Target, a bacterial DNA methyltransferase (possibly a single domain of it): MPSRDELMTRLAEVRDPEINMSIVELGLVYDIQAEENGDVLVTMTLTSPGCPLGPVIRGEAYAKLKEFPQVKDVDVQIVWNPPWDPRTMASEDVRMALGIW

Starting antibody Fv, numbered sequentially along each chain: VH: QVQLVQSGAEVKKPGASVKVSCRASGYSISYAEFSWVRQAPGQGLEWMGWIIPLGSAKDYSQKLQGRVTMTTDTSTNTVYMELRTLQSDDTAVYYCARGGEEEDGGTISFGMAVWGQGTTVTVSS VL: DVVMTQSPLSLPVTLGQPASISCRSSQSLQKLNRIDNLNWFQQGPGQSPRRLIYKVSNRDSGVPDRFSGSGSGTDFTLKISRVEAEDVGVYYCMQEINMKYTFGGGTKVEIK

Structures and outcomes alike are computed, not measured, with each edit judged by how a model rates the predicted interface.

Q: VL M99, in CDR-L3, rests against R58 and Y62 on a target helix. What does VL M99D do to the starting design?

A: Computed binding goes down sharply, and the edit is dropped. Aspartate keeps Y62 and forms a salt bridge with target K66, but loses R58 and sits near the like charge of target D73. A short acid is probably a poor substitute for a flexible, nonpolar chain here.

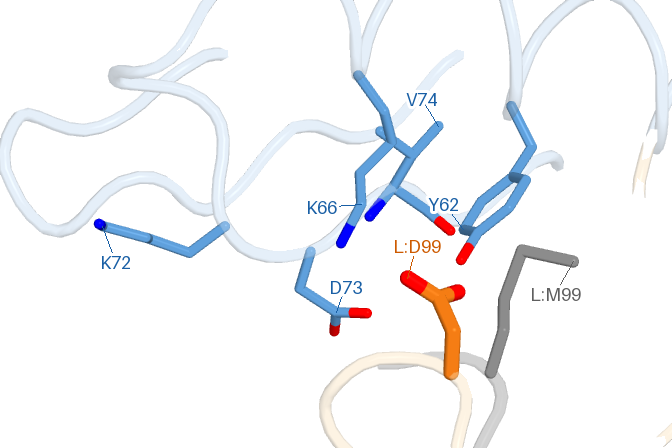
VL M99D near target Y62, K66 and D73, with the old binder laid onto the new pose (old side chain gray, new one orange, target residues blue). The close-ups each come from a single predicted structure, whose polar contacts are dashed; some don't hold up in repeat predictions, and the text doesn't count them.

Q: VH I52, in CDR-H2, lies against target P55 and V56. In CDR-L1, VL K31 pairs with target E35, while VL L32 touches target E35, D39 and L41. How does VH I52W + VL K31N + VL L32S fare?

A: Computed binding is essentially unchanged, so the starting design stays. Tryptophan trades V56 for target R58 and G59, and the smaller VL residues only graze the target. Gains and losses may cancel, or each may matter little.

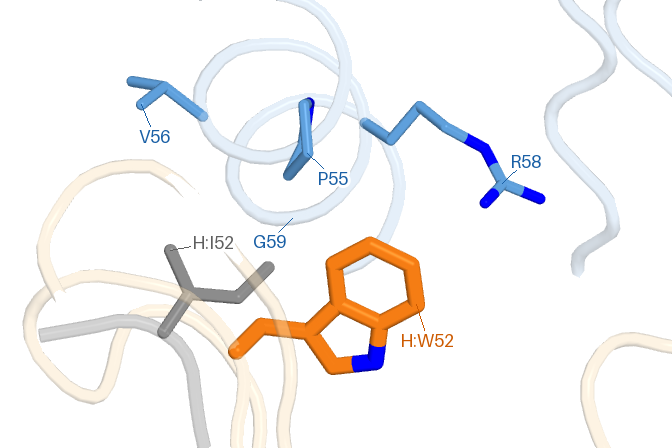
VH I52W with target P55, V56, R58 and G59.

Q: What happens with VH I52F alone, replacing the isoleucine that contacts target P55 and V56?

A: This design is a poorer predicted binder and is set aside. Phenylalanine touches target P55 and G59, but both it and VH Y31 lose V56. A flat ring may fit less well than isoleucine, although tryptophan brought no net loss alongside other edits.

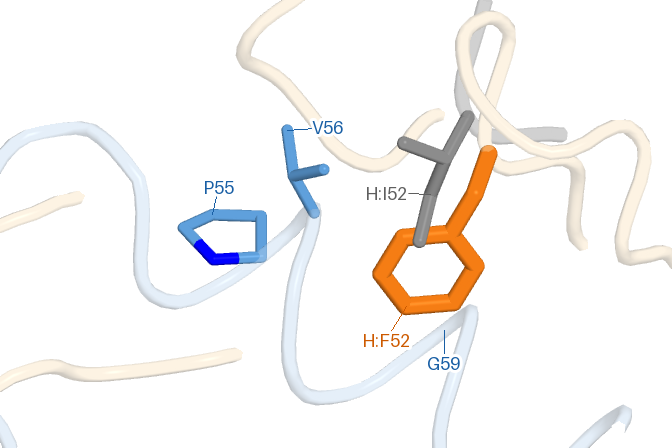
VH I52F with target P55, V56 and G59.

Q: VL I97, in CDR-L3, only brushes target D75. What is the effect of VL I97L?

A: The predicted effect is positive, making this the best design so far. Leucine is just as peripheral. Elsewhere, VL E96 no longer lies near the like charge of D75, and VL K31 loses its salt bridge to target E35. These contacts do not clearly explain the gain.

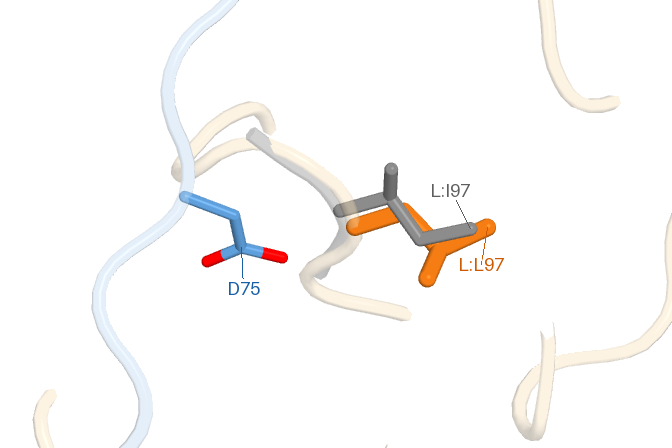
VL I97L beside target D75.

Q: VH G105, in CDR-H3, has no stable target contact. VL M99 rests on target R58 and Y62, and VL K100 now lightly touches target Y62 and D73. What follows from VH G105F + VL M99V + VL K100R?

A: The design is a far poorer predicted binder and is discarded. It cannot be placed reliably on the target, so there are no new contacts to interpret. Losing methionine again is a plausible cause, but the other edits could also be responsible.

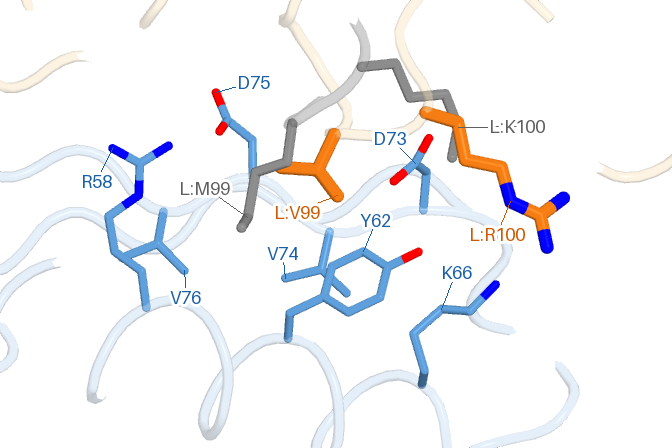
VL M99V and VL K100R with target R58, Y62, K66 and D73.

Q: VH I108, in CDR-H3, nestles against target loop residues L46 and W80. How does VH I108V compare with the best design so far?

A: The predicted effect is neutral, and isoleucine stays. Valine keeps W80 and contacts target I78 instead of L46. This hydrophobic patch seems to accept either branched side chain.

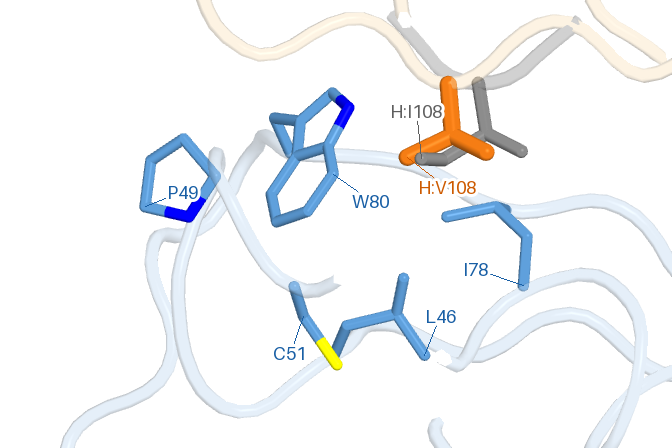
VH I108V with target L46, I78 and W80.

Q: VL R34, in CDR-L1, lies across the target's strands, touching L41 and forming a salt bridge with D75. What does VL R34Y do?

A: Computed binding goes down, so arginine is retained. Tyrosine shifts to target T43, Q77 and V79, and VL I35 loses its backbone hydrogen bond to Q77. The new packing apparently cannot replace that bond and the charge pairing.

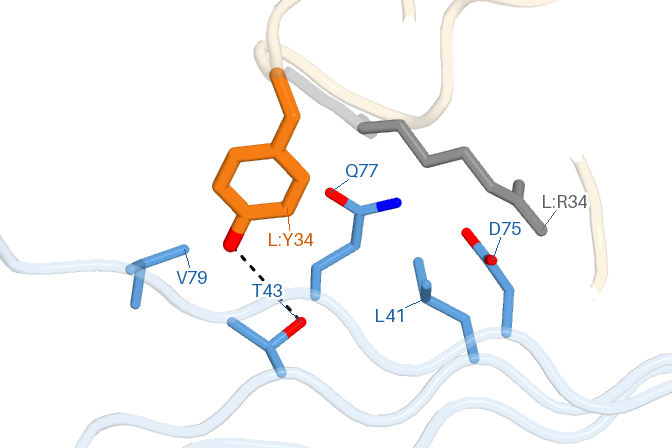
VL R34Y with target L41, T43, D75, Q77 and V79.

Q: VH Y31, in CDR-H1, covers target L53 and V56. VL R34 meets target L41 and D75, and VL I35 makes a backbone hydrogen bond with target Q77. How does VH Y31M + VL R34H + VL I35Q fare?

A: The predicted effect is strongly negative, and none is kept. Methionine contacts target P52 and L53, leaving V56. Histidine touches and hydrogen-bonds to Q77, which glutamine only skims. Losing the D75 salt bridge likely contributes, as with tyrosine, but the blame cannot be divided.

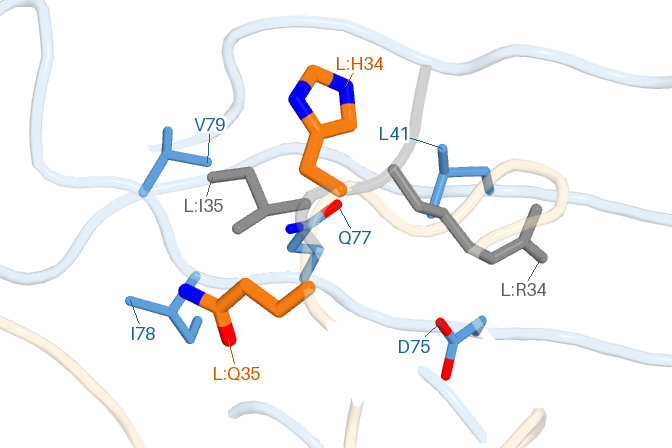
VL R34H and VL I35Q with target L41, D75 and Q77.

Q: VL L97 makes only glancing contact with target D75. What about VL L97Y?

A: Computed binding holds about level, and leucine stays. Tyrosine also just grazes D75. VL E96 returns to the vicinity of that acid without a clear penalty, so relief of this repulsion is a doubtful explanation for leucine's earlier gain.

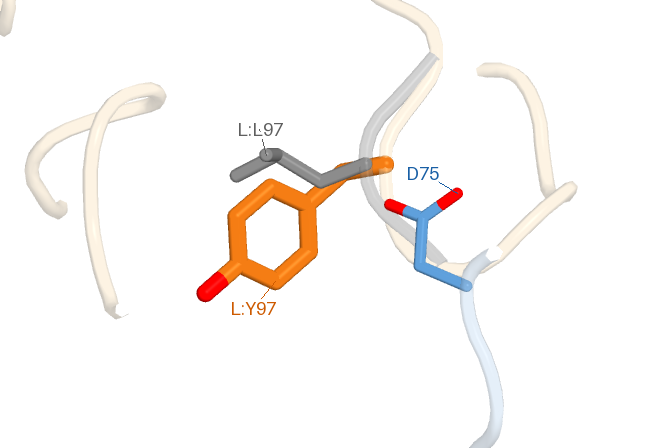
VL L97Y beside target D75.

Q: VH I52 still sits against target P55 and V56, near the start of the helix. What is the effect of VH I52V?

A: This is a better predicted binder and becomes the best design so far. Valine keeps both contacts, and VL Y101 gains a hydrogen bond to target R58. A compact, branched side chain may let the antibody settle more comfortably against the helix.

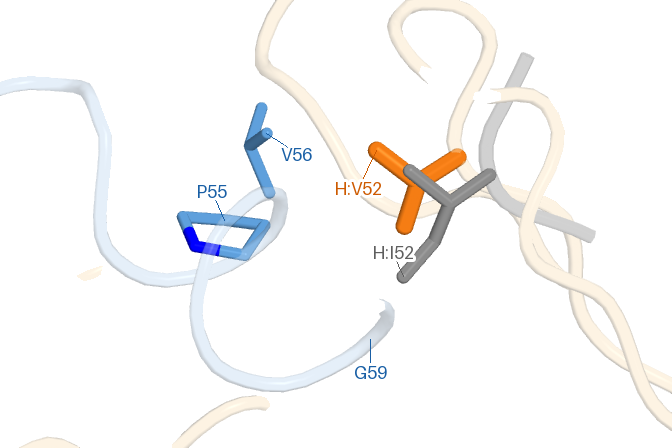
VH I52V with target P55, V56 and G59.

Q: In CDR-H3, VH E103 leans on target W80, and VH I108 on target I78 and W80. VL L32 touches target E35 and L41. What follows from VH E103W + VH I108F + VL L32I?

A: Computed binding goes down, and the edits are dropped. Phenylalanine reaches further, adding target L46, G54 and P55, but the new tryptophan and isoleucine make no lasting contact. VL N98 also loses its backbone hydrogen bond to target D75. These losses may outweigh the added packing, though no edit is tested alone.

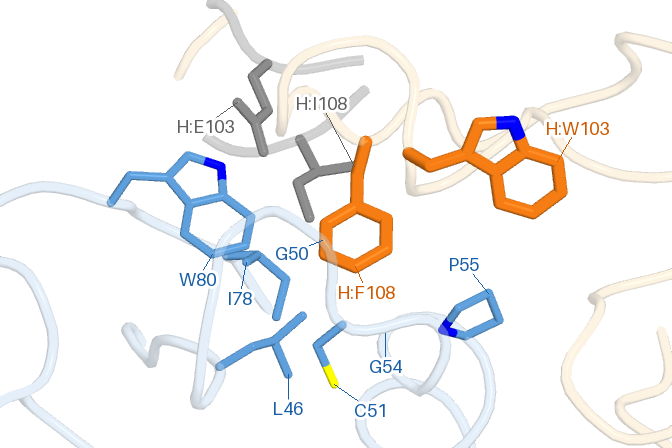
VH I108F and VH E103W with target L46, G54, P55, I78 and W80.

Q: VH E101, in CDR-H3, lightly touches target P52 and P55. What does VH E101Q do?

A: Computed binding hardly moves, so glutamate remains. Glutamine brushes the same prolines. With no charged partner among them, the acid's charge probably matters little.

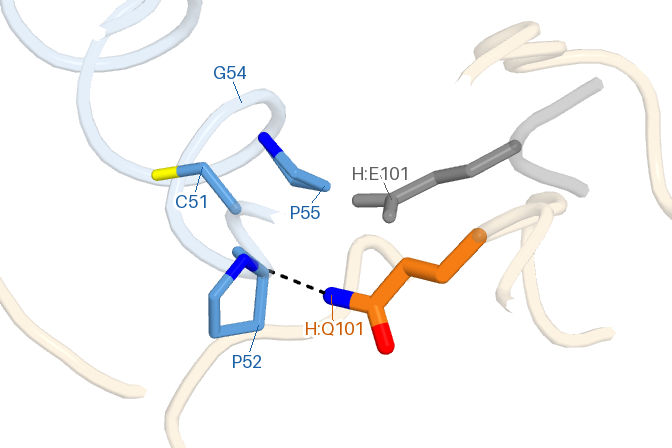
VH E101Q with target P52, G54 and P55.

Q: VH V52 contacts target P55 and V56. In CDR-H3, VH G106 hydrogen-bonds backbone to backbone with target W80, and VH T107 bonds to the backbone of target I78. How does VH V52N + VH G106F + VH T107N fare?

A: It is a poorer predicted binder and is not carried forward. VH N52 swaps nonpolar packing for a hydrogen bond to the P55 backbone. VH F106 keeps a bond to W80 and rests against it and target P49, while VH N107 disengages. Lost contact at VH 52 or 107 could account for the decline.

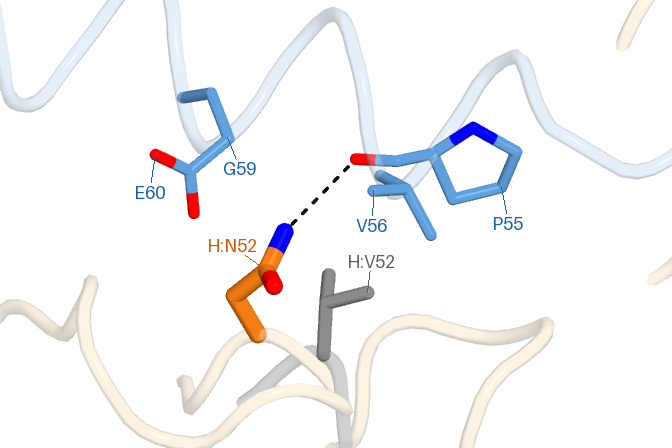
VH V52N with target P55, V56, G59 and E60.

Q: VH E103 leans on target W80, VH G106 bonds to the W80 backbone, and VH T107 to the target's I78 backbone. What is the effect of VH E103S + VH G106R + VH T107S?

A: Computed binding goes up, and this is now the best design so far. VH S103 hydrogen-bonds to W80, VH R106 preserves the backbone bond, and VH S107 touches target V79. VH E101 gains a bond to the target's G54 backbone, and VL K100 a salt bridge with target D73. CDR-H3 may be better seated, but the credit belongs to the set.

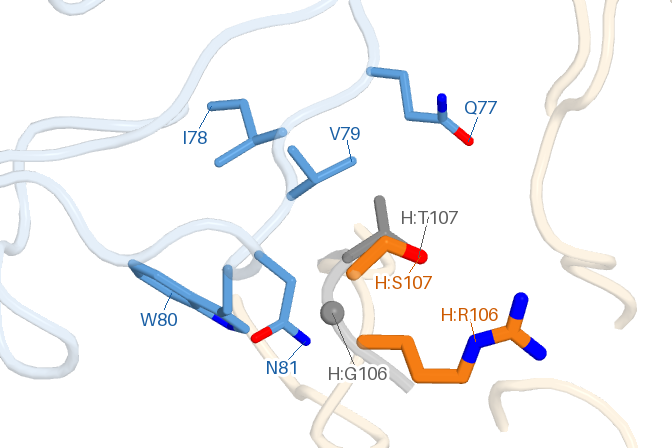
VH G106R and VH T107S with target I78, V79 and W80.

Q: VH E101 now rests against target P52 and P55 and hydrogen-bonds to the target's G54 backbone. What about VH E101H?

A: The predicted effect is negligible, and glutamate is kept. Histidine retains the G54 bond and the P55 contact. Together with the glutamine result, this suggests that several polar side chains can serve here.

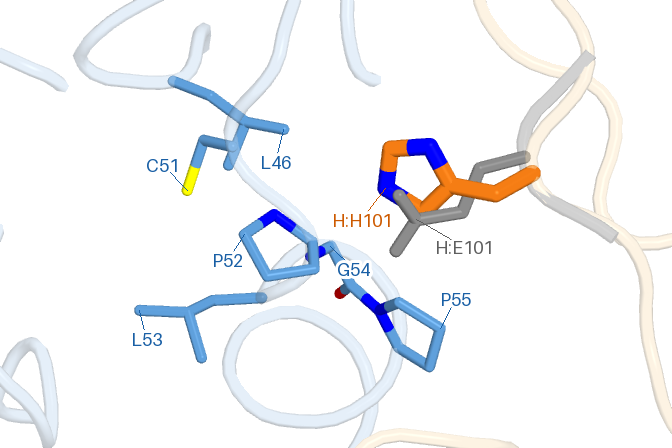
VH E101H with target P52, G54 and P55.

Q: VH S103 hydrogen-bonds to target W80. What does VH S103I do?

A: The predicted effect is negative, so serine stays. Isoleucine has no stable target contact, and the bonds from VH R106 to W80 and from VH E101 to target G54 disappear. A small polar residue probably helps hold this loop in place, consistent with tryptophan also disengaging at this position.

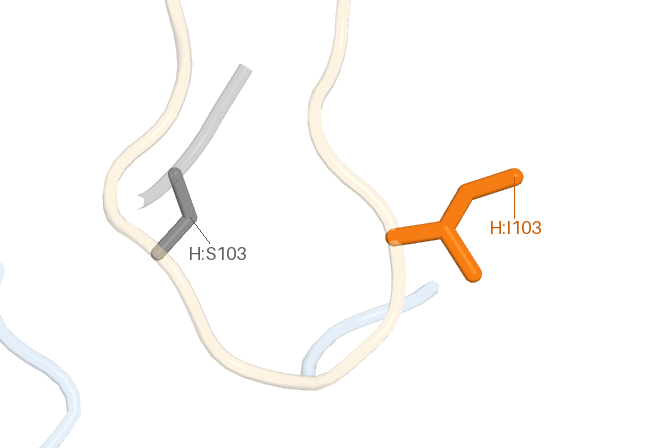
VH S103I, with the old binder laid onto the new pose and no target residue close enough to be drawn.

The best design overall carries VL I97L + VH I52V + VH E103S + VH G106R + VH T107S and is a far better predicted binder than the start: VH: QVQLVQSGAEVKKPGASVKVSCRASGYSISYAEFSWVRQAPGQGLEWMGWIVPLGSAKDYSQKLQGRVTMTTDTSTNTVYMELRTLQSDDTAVYYCARGGEESDGRSISFGMAVWGQGTTVTVSS VL: DVVMTQSPLSLPVTLGQPASISCRSSQSLQKLNRIDNLNWFQQGPGQSPRRLIYKVSNRDSGVPDRFSGSGSGTDFTLKISRVEAEDVGVYYCMQELNMKYTFGGGTKVEIK

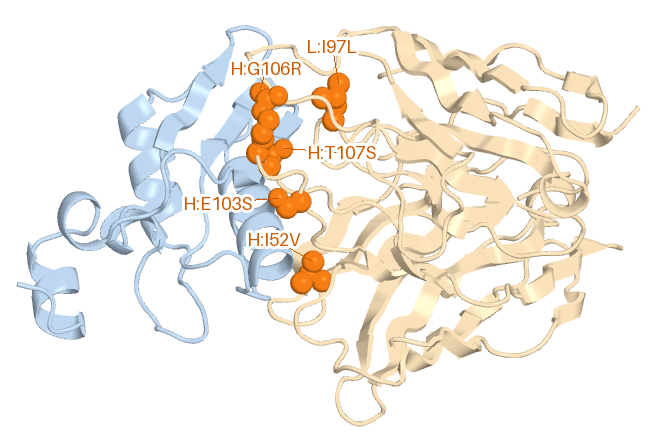
The whole final complex, with the target pale blue, the binder pale orange and side chains that differ from the start as orange spheres.

Along the target helix, the predictions favor nonpolar contact: compact valine at VH 52 against P55 and V56, and methionine at VL 99 against R58 and Y62. VH Y31, W50 and F110 also cover this helix, though none is edited alone.

Around target I78 to W80, they favor backbone hydrogen bonds from CDR-H3, isoleucine or valine at VH 108, and the combination of VH S103, R106 and S107. On the target's strands, they favor VL R34 paired with D75, supported by backbone bonds from VL I35 and N98 and by VL K100 paired with target D73. Leucine or tyrosine suits VL 97 for unclear reasons, and VH 101 tolerates several polar residues.

The predictions argue against an acid at VL 99, phenylalanine at VH 52, a larger hydrophobic residue at VH 103, and giving up the positive charge at VL 34.